Designing a minibinder against a Chitinibacteraceae transposase

An exposed β-strand poses a two-part chemical problem. Its backbone offers hydrogen bonds to any strand that lines up beside it, but recognition also requires a fit to the surrounding side chains, here a mixture of greasy groups and arginines. The target is a Chitinibacteraceae protein annotated as "transposase and inactivated derivatives", possibly a single domain of it.

Target sequence: MMPPFTLLQLVVEPVDMRLGIEGLSTKIHASLQHSPLEGAAYAFRNQRSNRLKVLLWDRSGVWLAQRRLHHGRFVWPQAGDALFTLDAAQWQWLVSGVDWQRLSPPPLPEYAY

Starting binder, 63 residues: ELTFLEAMELIWEAARRIVGDGELRQVEFEAELDHARLRVKFIDADGDEREVERTLYFRLEEQ

Folding the sequences together gives this model.
């Protein structure tokens, strides 16, 4: 069973898919001004949004998972903060290539506060 | 046929079996429709760095 992760974050800006674990970790450090959180997964996309890389760092080591869509694109937030946090359902839909933004509401809408 | 998340589970289990009683350092995999390539880096029981590559065959569900 995969190590559990308590937090999944999308890196909003596209990255060069030639980057490996070290390059992606450097981008996280540069963007966040702190180290990646243990138990967090960080997802990256290329400019075309047809490639996905997921970096997971935990006490047992570093994981890098990669997928390419043959059709369609991963749905990705376009603007805002450098990171966008997903819940577990949104994650399942994202990696399946589903438009998770249409199927689930964003975290509490702005007019709810 | 497997979802991508199910494939990640299989890959994780394969990586742990490759590492055995060693210390896992890194797992990379790239999933395609009919296989995944897996690369595992670890420290073996003697303290030496090892790298193992495997291909696992399965079929992913399409989008």

The binder's first strand pairs with the target's strand from V62 to Q66, while its first helix lies against the target's N-terminus, W63 and a helix carrying W91. All structures and effects here are computed, by comparing predicted interfaces, and none is measured.

1. The first variant combines I11V and W12Y in the binder's helix, where I11 has no steady target contact and W12 lies against the target's M1, M2, P3 and W63. The modelled interface improves greatly, and this becomes the running best. Y12 keeps those neighbours and adds a hydrogen bond to the backbone of M1, while V11 grazes W63. A smaller ring with a hydroxyl may suit the target's N-terminus, though neither substitution is tested alone.

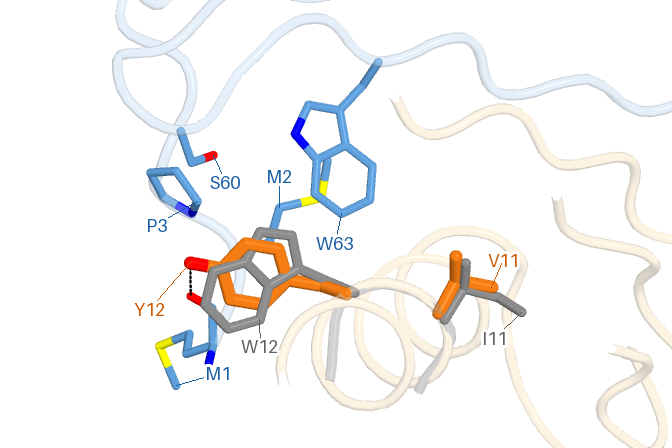
W12Y and I11V near the target's M1, M2, P3, S60 and W63, with old side chains gray, new ones orange and target residues blue. Each close-up shows one of several predicted models, with close polar atoms joined by dashes; the description keeps to bonds found in a majority of the models.

2. E61R reverses the charge of a binder loop residue that only brushes the target's R67. The substitution is predicted to be deleterious. R61 makes similarly faint contact, so the likely cost is electrostatic, from placing one positive side chain near another.

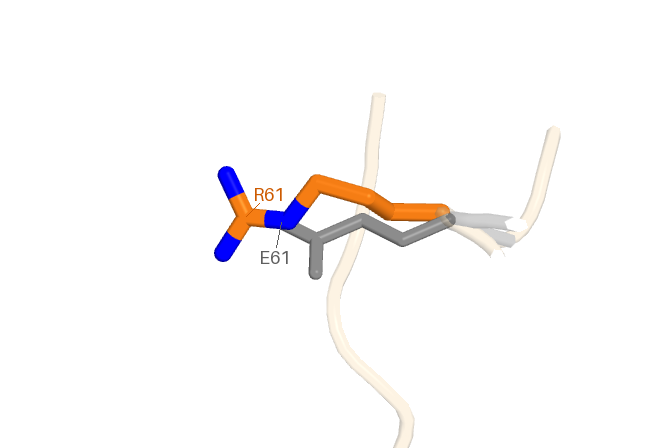
E61R, with no target residue close enough to be drawn.

3. A15T and E61L alter two marginal contacts: the binder's helical A15 grazes the target's W63, and its E61 grazes R67. The modelled interface deteriorates. T15 sits more firmly against W63 and L61 stays peripheral, while the binder's Q26 loses touch with the target's V62. Threonine's poor fit to helices could contribute, but the two effects cannot be separated.

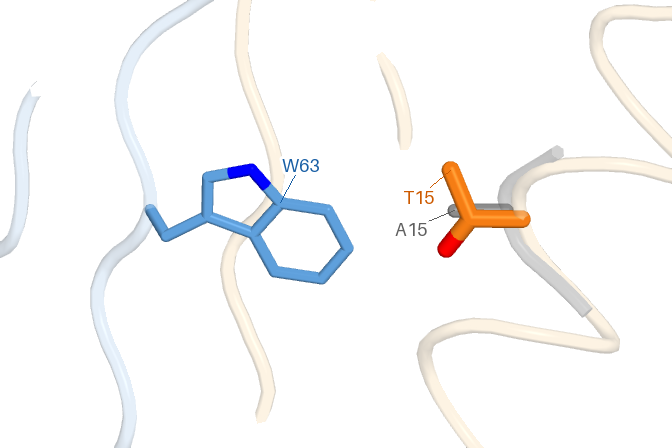
A15T beside the target's W63.

4. A45P places proline in a binder loop with no steady target contact. The predicted effect is neutral, and the substitution is not kept. P45 also stays clear of the target, and the loop apparently tolerates its stiffer backbone.

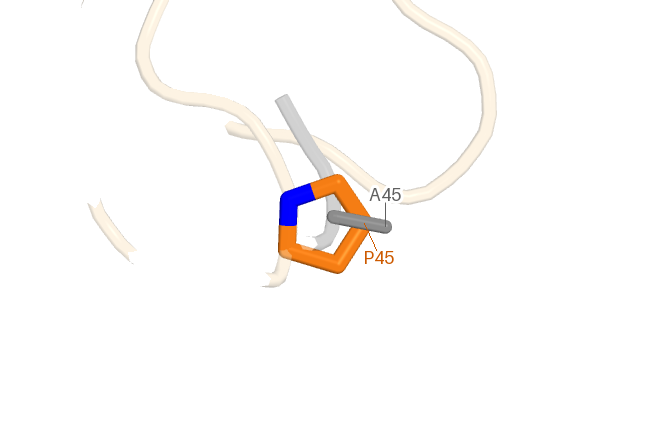
A45P, with no target residue near enough to show.

5. V27F and E28F put adjacent aromatic rings on the binder's pairing strand. V27 forms backbone hydrogen bonds with the target's V62 and L64 and touches W63, while E28 rests against I21 and L64. The modelled interface deteriorates sharply. No binding arrangement is predicted with confidence, so new contacts cannot be described. One or both rings may be too bulky to let the strands pair.

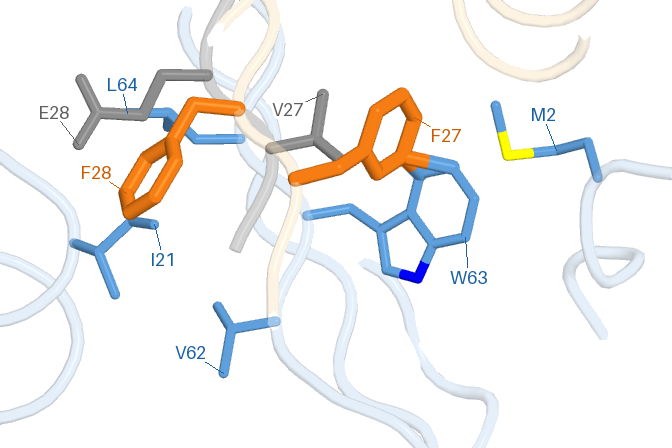
V27F and E28F with the target's M2, I21, V62, W63 and L64.

6. On the same strand come Q26H and E30L. The binder's Q26 touches the target's I21 and V62, and its E30 forms a salt bridge with R51 while leaning on Q66. The pair is predicted to be strongly deleterious. H26 keeps the same neighbours and L30 still meets Q66, but the salt bridge disappears, as does the contact between the binder's E9 and the target's M1. The lost charge pair is a plausible cause, though histidine may share the blame.

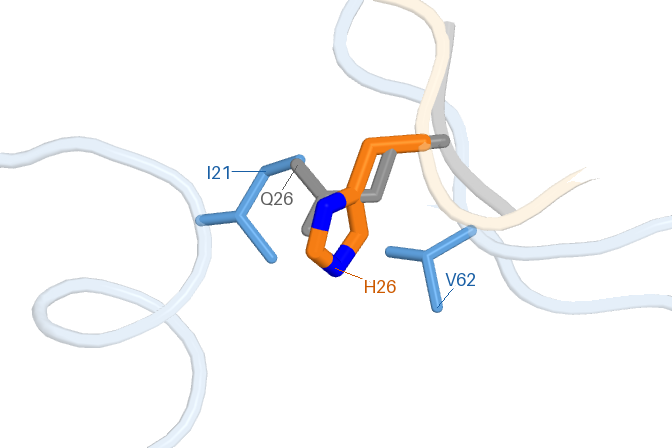
Q26H next to the target's I21 and V62.

7. E30Y changes only the binder glutamate that pairs with the target's R51 and touches Q66. The modelled interface deteriorates. Y30 preserves the Q66 contact but cannot form the salt bridge. Both leucine and tyrosine lack the negative charge, which suggests that filling this space is not enough.

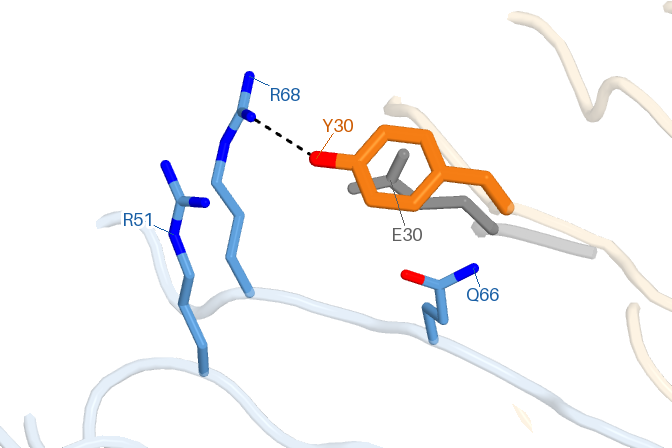
E30Y among the target's R51, Q66 and R68.

8. E32D shortens the binder loop residue that forms a salt bridge with the target's R68. It comes with Q63Y at the binder's C-terminus, where glutamine touches the target's L69 and G97 and hydrogen-bonds to the backbone of S96. Together they are predicted to be deleterious. D32 retains the bridge and adds a hydrogen bond to the target's H70, whereas Y63 trades the glutamine's contacts for V98. That trade looks the likelier cost, although it is not isolated.

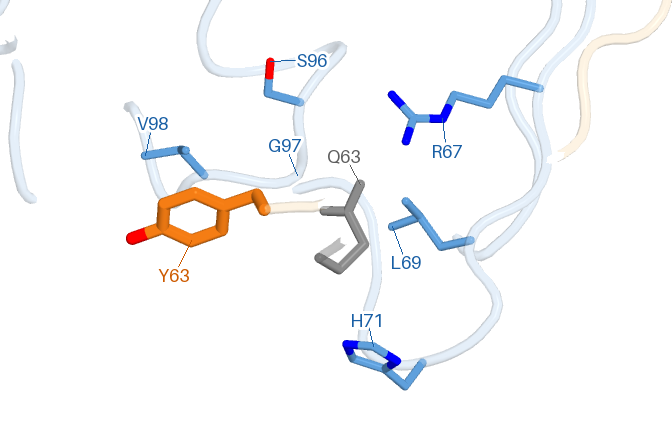
Q63Y with the target's R67, L69, H71, S96, G97 and V98.

9. A31W enlarges a binder strand residue whose backbone hydrogen-bonds to the target's Q66. The modelled interface deteriorates. W31 keeps that bond and reaches the target's R67, but the binder's F4 loses Q66 and R67, and its L5 loses V95. The indole seems to win its contact by displacing the start of the helix.

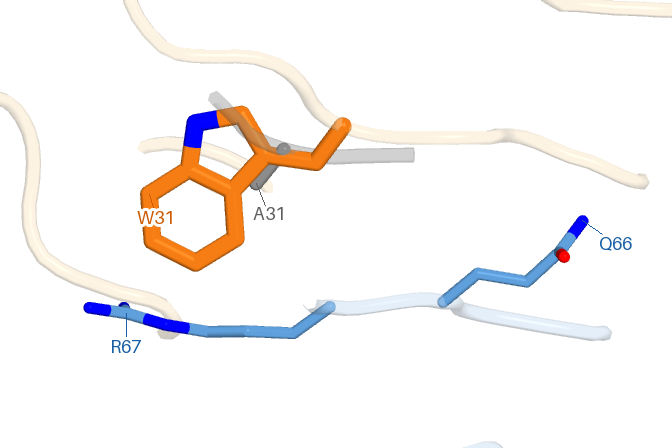
A31W alongside the target's Q66 and R67.

10. M8W replaces a methionine in the binder's helix that touches only the target's M2. This is predicted to be highly beneficial, and it joins I11V and W12Y in the running best. W8 reaches the target's M2, F5, V54, W63 and A65, and the binder's V11 and F29 also settle against W63. The broad ring probably fills a hydrophobic hollow that methionine leaves partly empty.

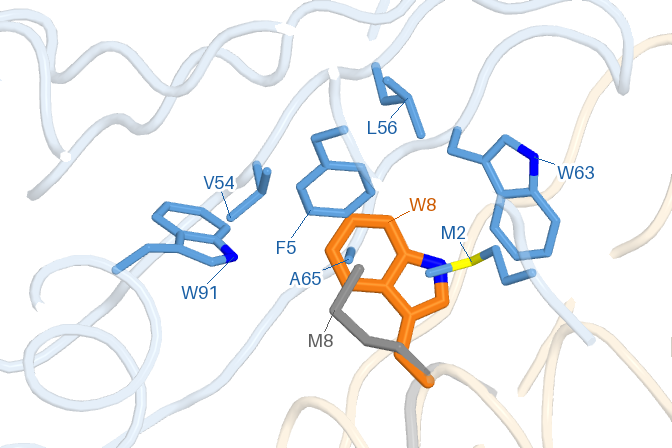
M8W amid the target's M2, F5, V54, L56, W63, A65 and W91.

11. L60Y changes a binder loop leucine that rests against the target's R67. The modelled interface deteriorates. Y60 finds no steady partner, and the binder's E61 loses a backbone hydrogen bond to R67. The binder's W8 and V11 also lose the target's F5 and W63, respectively, though its E32 gains a hydrogen bond to H70. Tyrosine may fit poorly where leucine helps seat the tail.

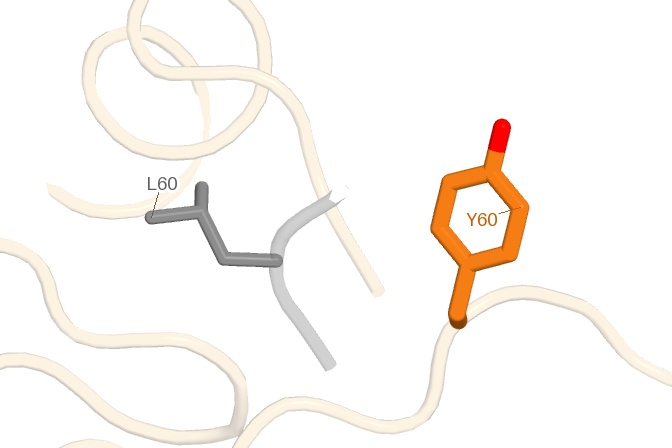
L60Y, with the old binder laid onto the new pose and no target residue close enough to be drawn.

12. With L24M, the change falls on a binder strand residue touching the target's S60. The modelled interface is essentially unchanged, and the running best stands. M24 makes the same contact, suggesting that either hydrophobic side chain serves at this end of the strand.

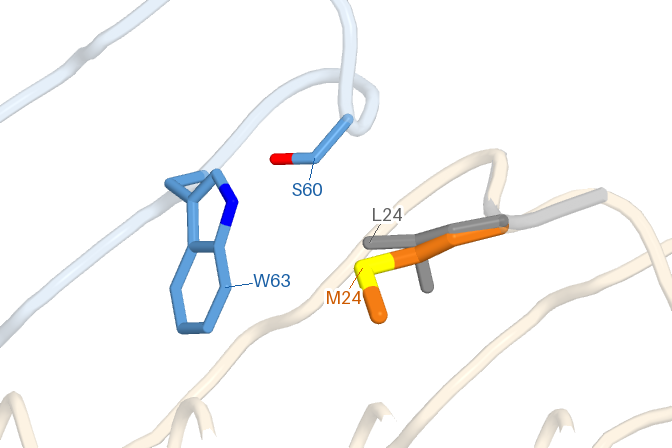
L24M near the target's S60 and W63.

13. E9A and V27I affect helix and strand together. The binder's E9 touches the target's M1 and M2 and hydrogen-bonds to the M2 backbone, while its V27 pairs with V62 and L64 and contacts W63. The combination is predicted to be deleterious. I27 keeps the valine's contacts, but A9 only skims M2, and the binder's W8 loses the target's F5. A looser hold on the target's N-terminus is a reasonable explanation, though isoleucine's extra bulk may matter too.

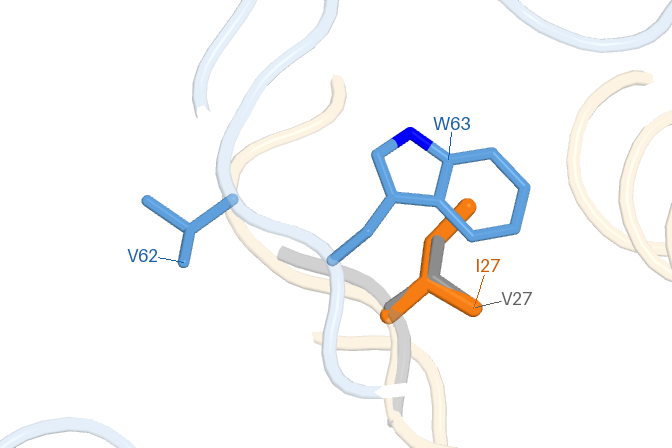
V27I beside the target's V62 and W63.

14. L60A trims the binder leucine lying against the target's R67. The modelled interface deteriorates. A60 has no steady contact, and backbone hydrogen bonds vanish from the binder's E61 to R67 and from its F29 to the target's Q66, although its F4 picks up L52. Since both a larger and a smaller residue lose R67, leucine's size and shape probably matter.

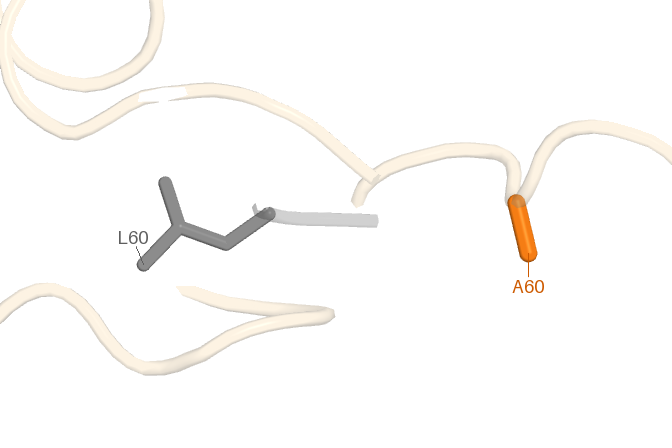
L60A, showing the old binder laid onto the new pose, with no target residue near enough to draw.

15. E28I removes the charge from a binder strand residue touching the target's L64. The substitution is predicted to be neutral and is not carried forward. I28 contacts both L64 and I21 of the target. Isoleucine suits strands and greasy neighbours, so the contacts do not explain the lack of gain.

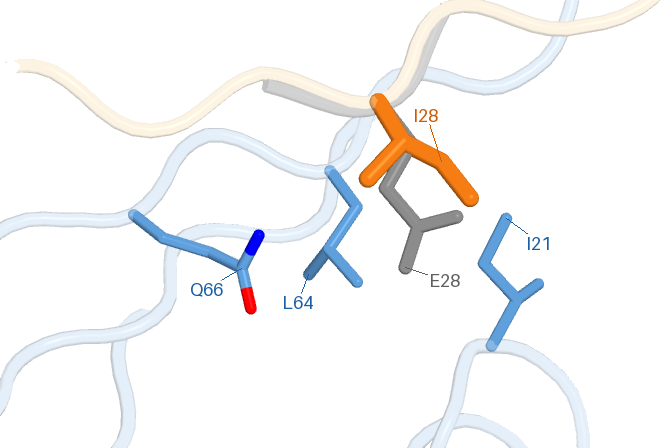
E28I with the target's I21, L64 and Q66.

16. E61Q swaps acid for amide at the binder loop position whose backbone hydrogen-bonds to the target's R67. The modelled interface holds steady, leaving the running best as it is. Q61 keeps that bond, and the binder's Q63 gains one to the backbone of the target's H71. A negative charge therefore seems dispensable here, even though arginine was unfavorable in an earlier background.

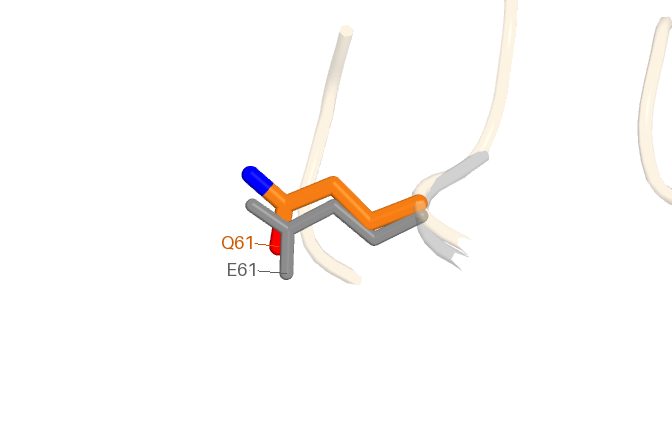
E61Q, with no target residue close enough to appear.

The overall best is variant 10, carrying M8W, I11V and W12Y. Its interface is confidently predicted and much improved over the starting model.

Final binder: ELTFLEAWELVYEAARRIVGDGELRQVEFEAELDHARLRVKFIDADGDEREVERTLYFRLEEQ

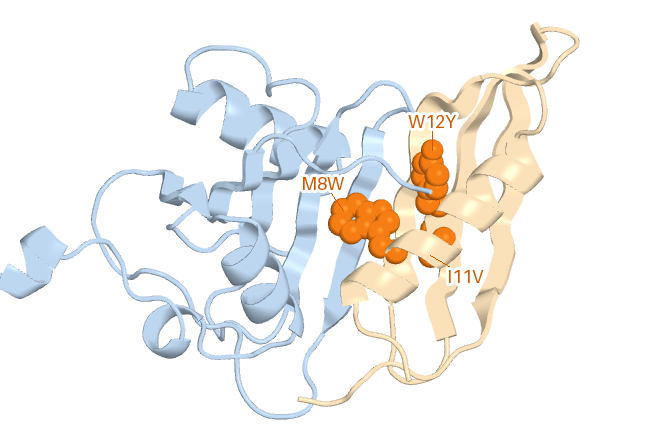
The whole final complex, with the target pale blue, the binder pale orange and side chains that differ from the start as orange spheres.

The predictions favor a binder that pairs with the target's strand from V62 to Q66 and covers the neighbouring hydrophobic surface with a helix. On that helix, the clearest preference is tryptophan at position 8, facing the target's M2, F5, V54, W63 and A65. Valine at 11 and tyrosine at 12 are favored as a pair, while the binder's F4, L5 and E9 complete the hold on the target's helix and N-terminus.

Toward the target's arginines, the models favor glutamate at binder position 30 for R51 and leucine at 60 for R67, and the best design keeps E32 paired with R68. Binder positions 24, 28, 45 and 61 tolerate some change without predicted gain. They argue against arginine at 61, tryptophan at 31 and paired phenylalanines at 27 and 28. Extra bulk is favored where there seems to be a hollow to fill, and disfavored where it costs existing contacts.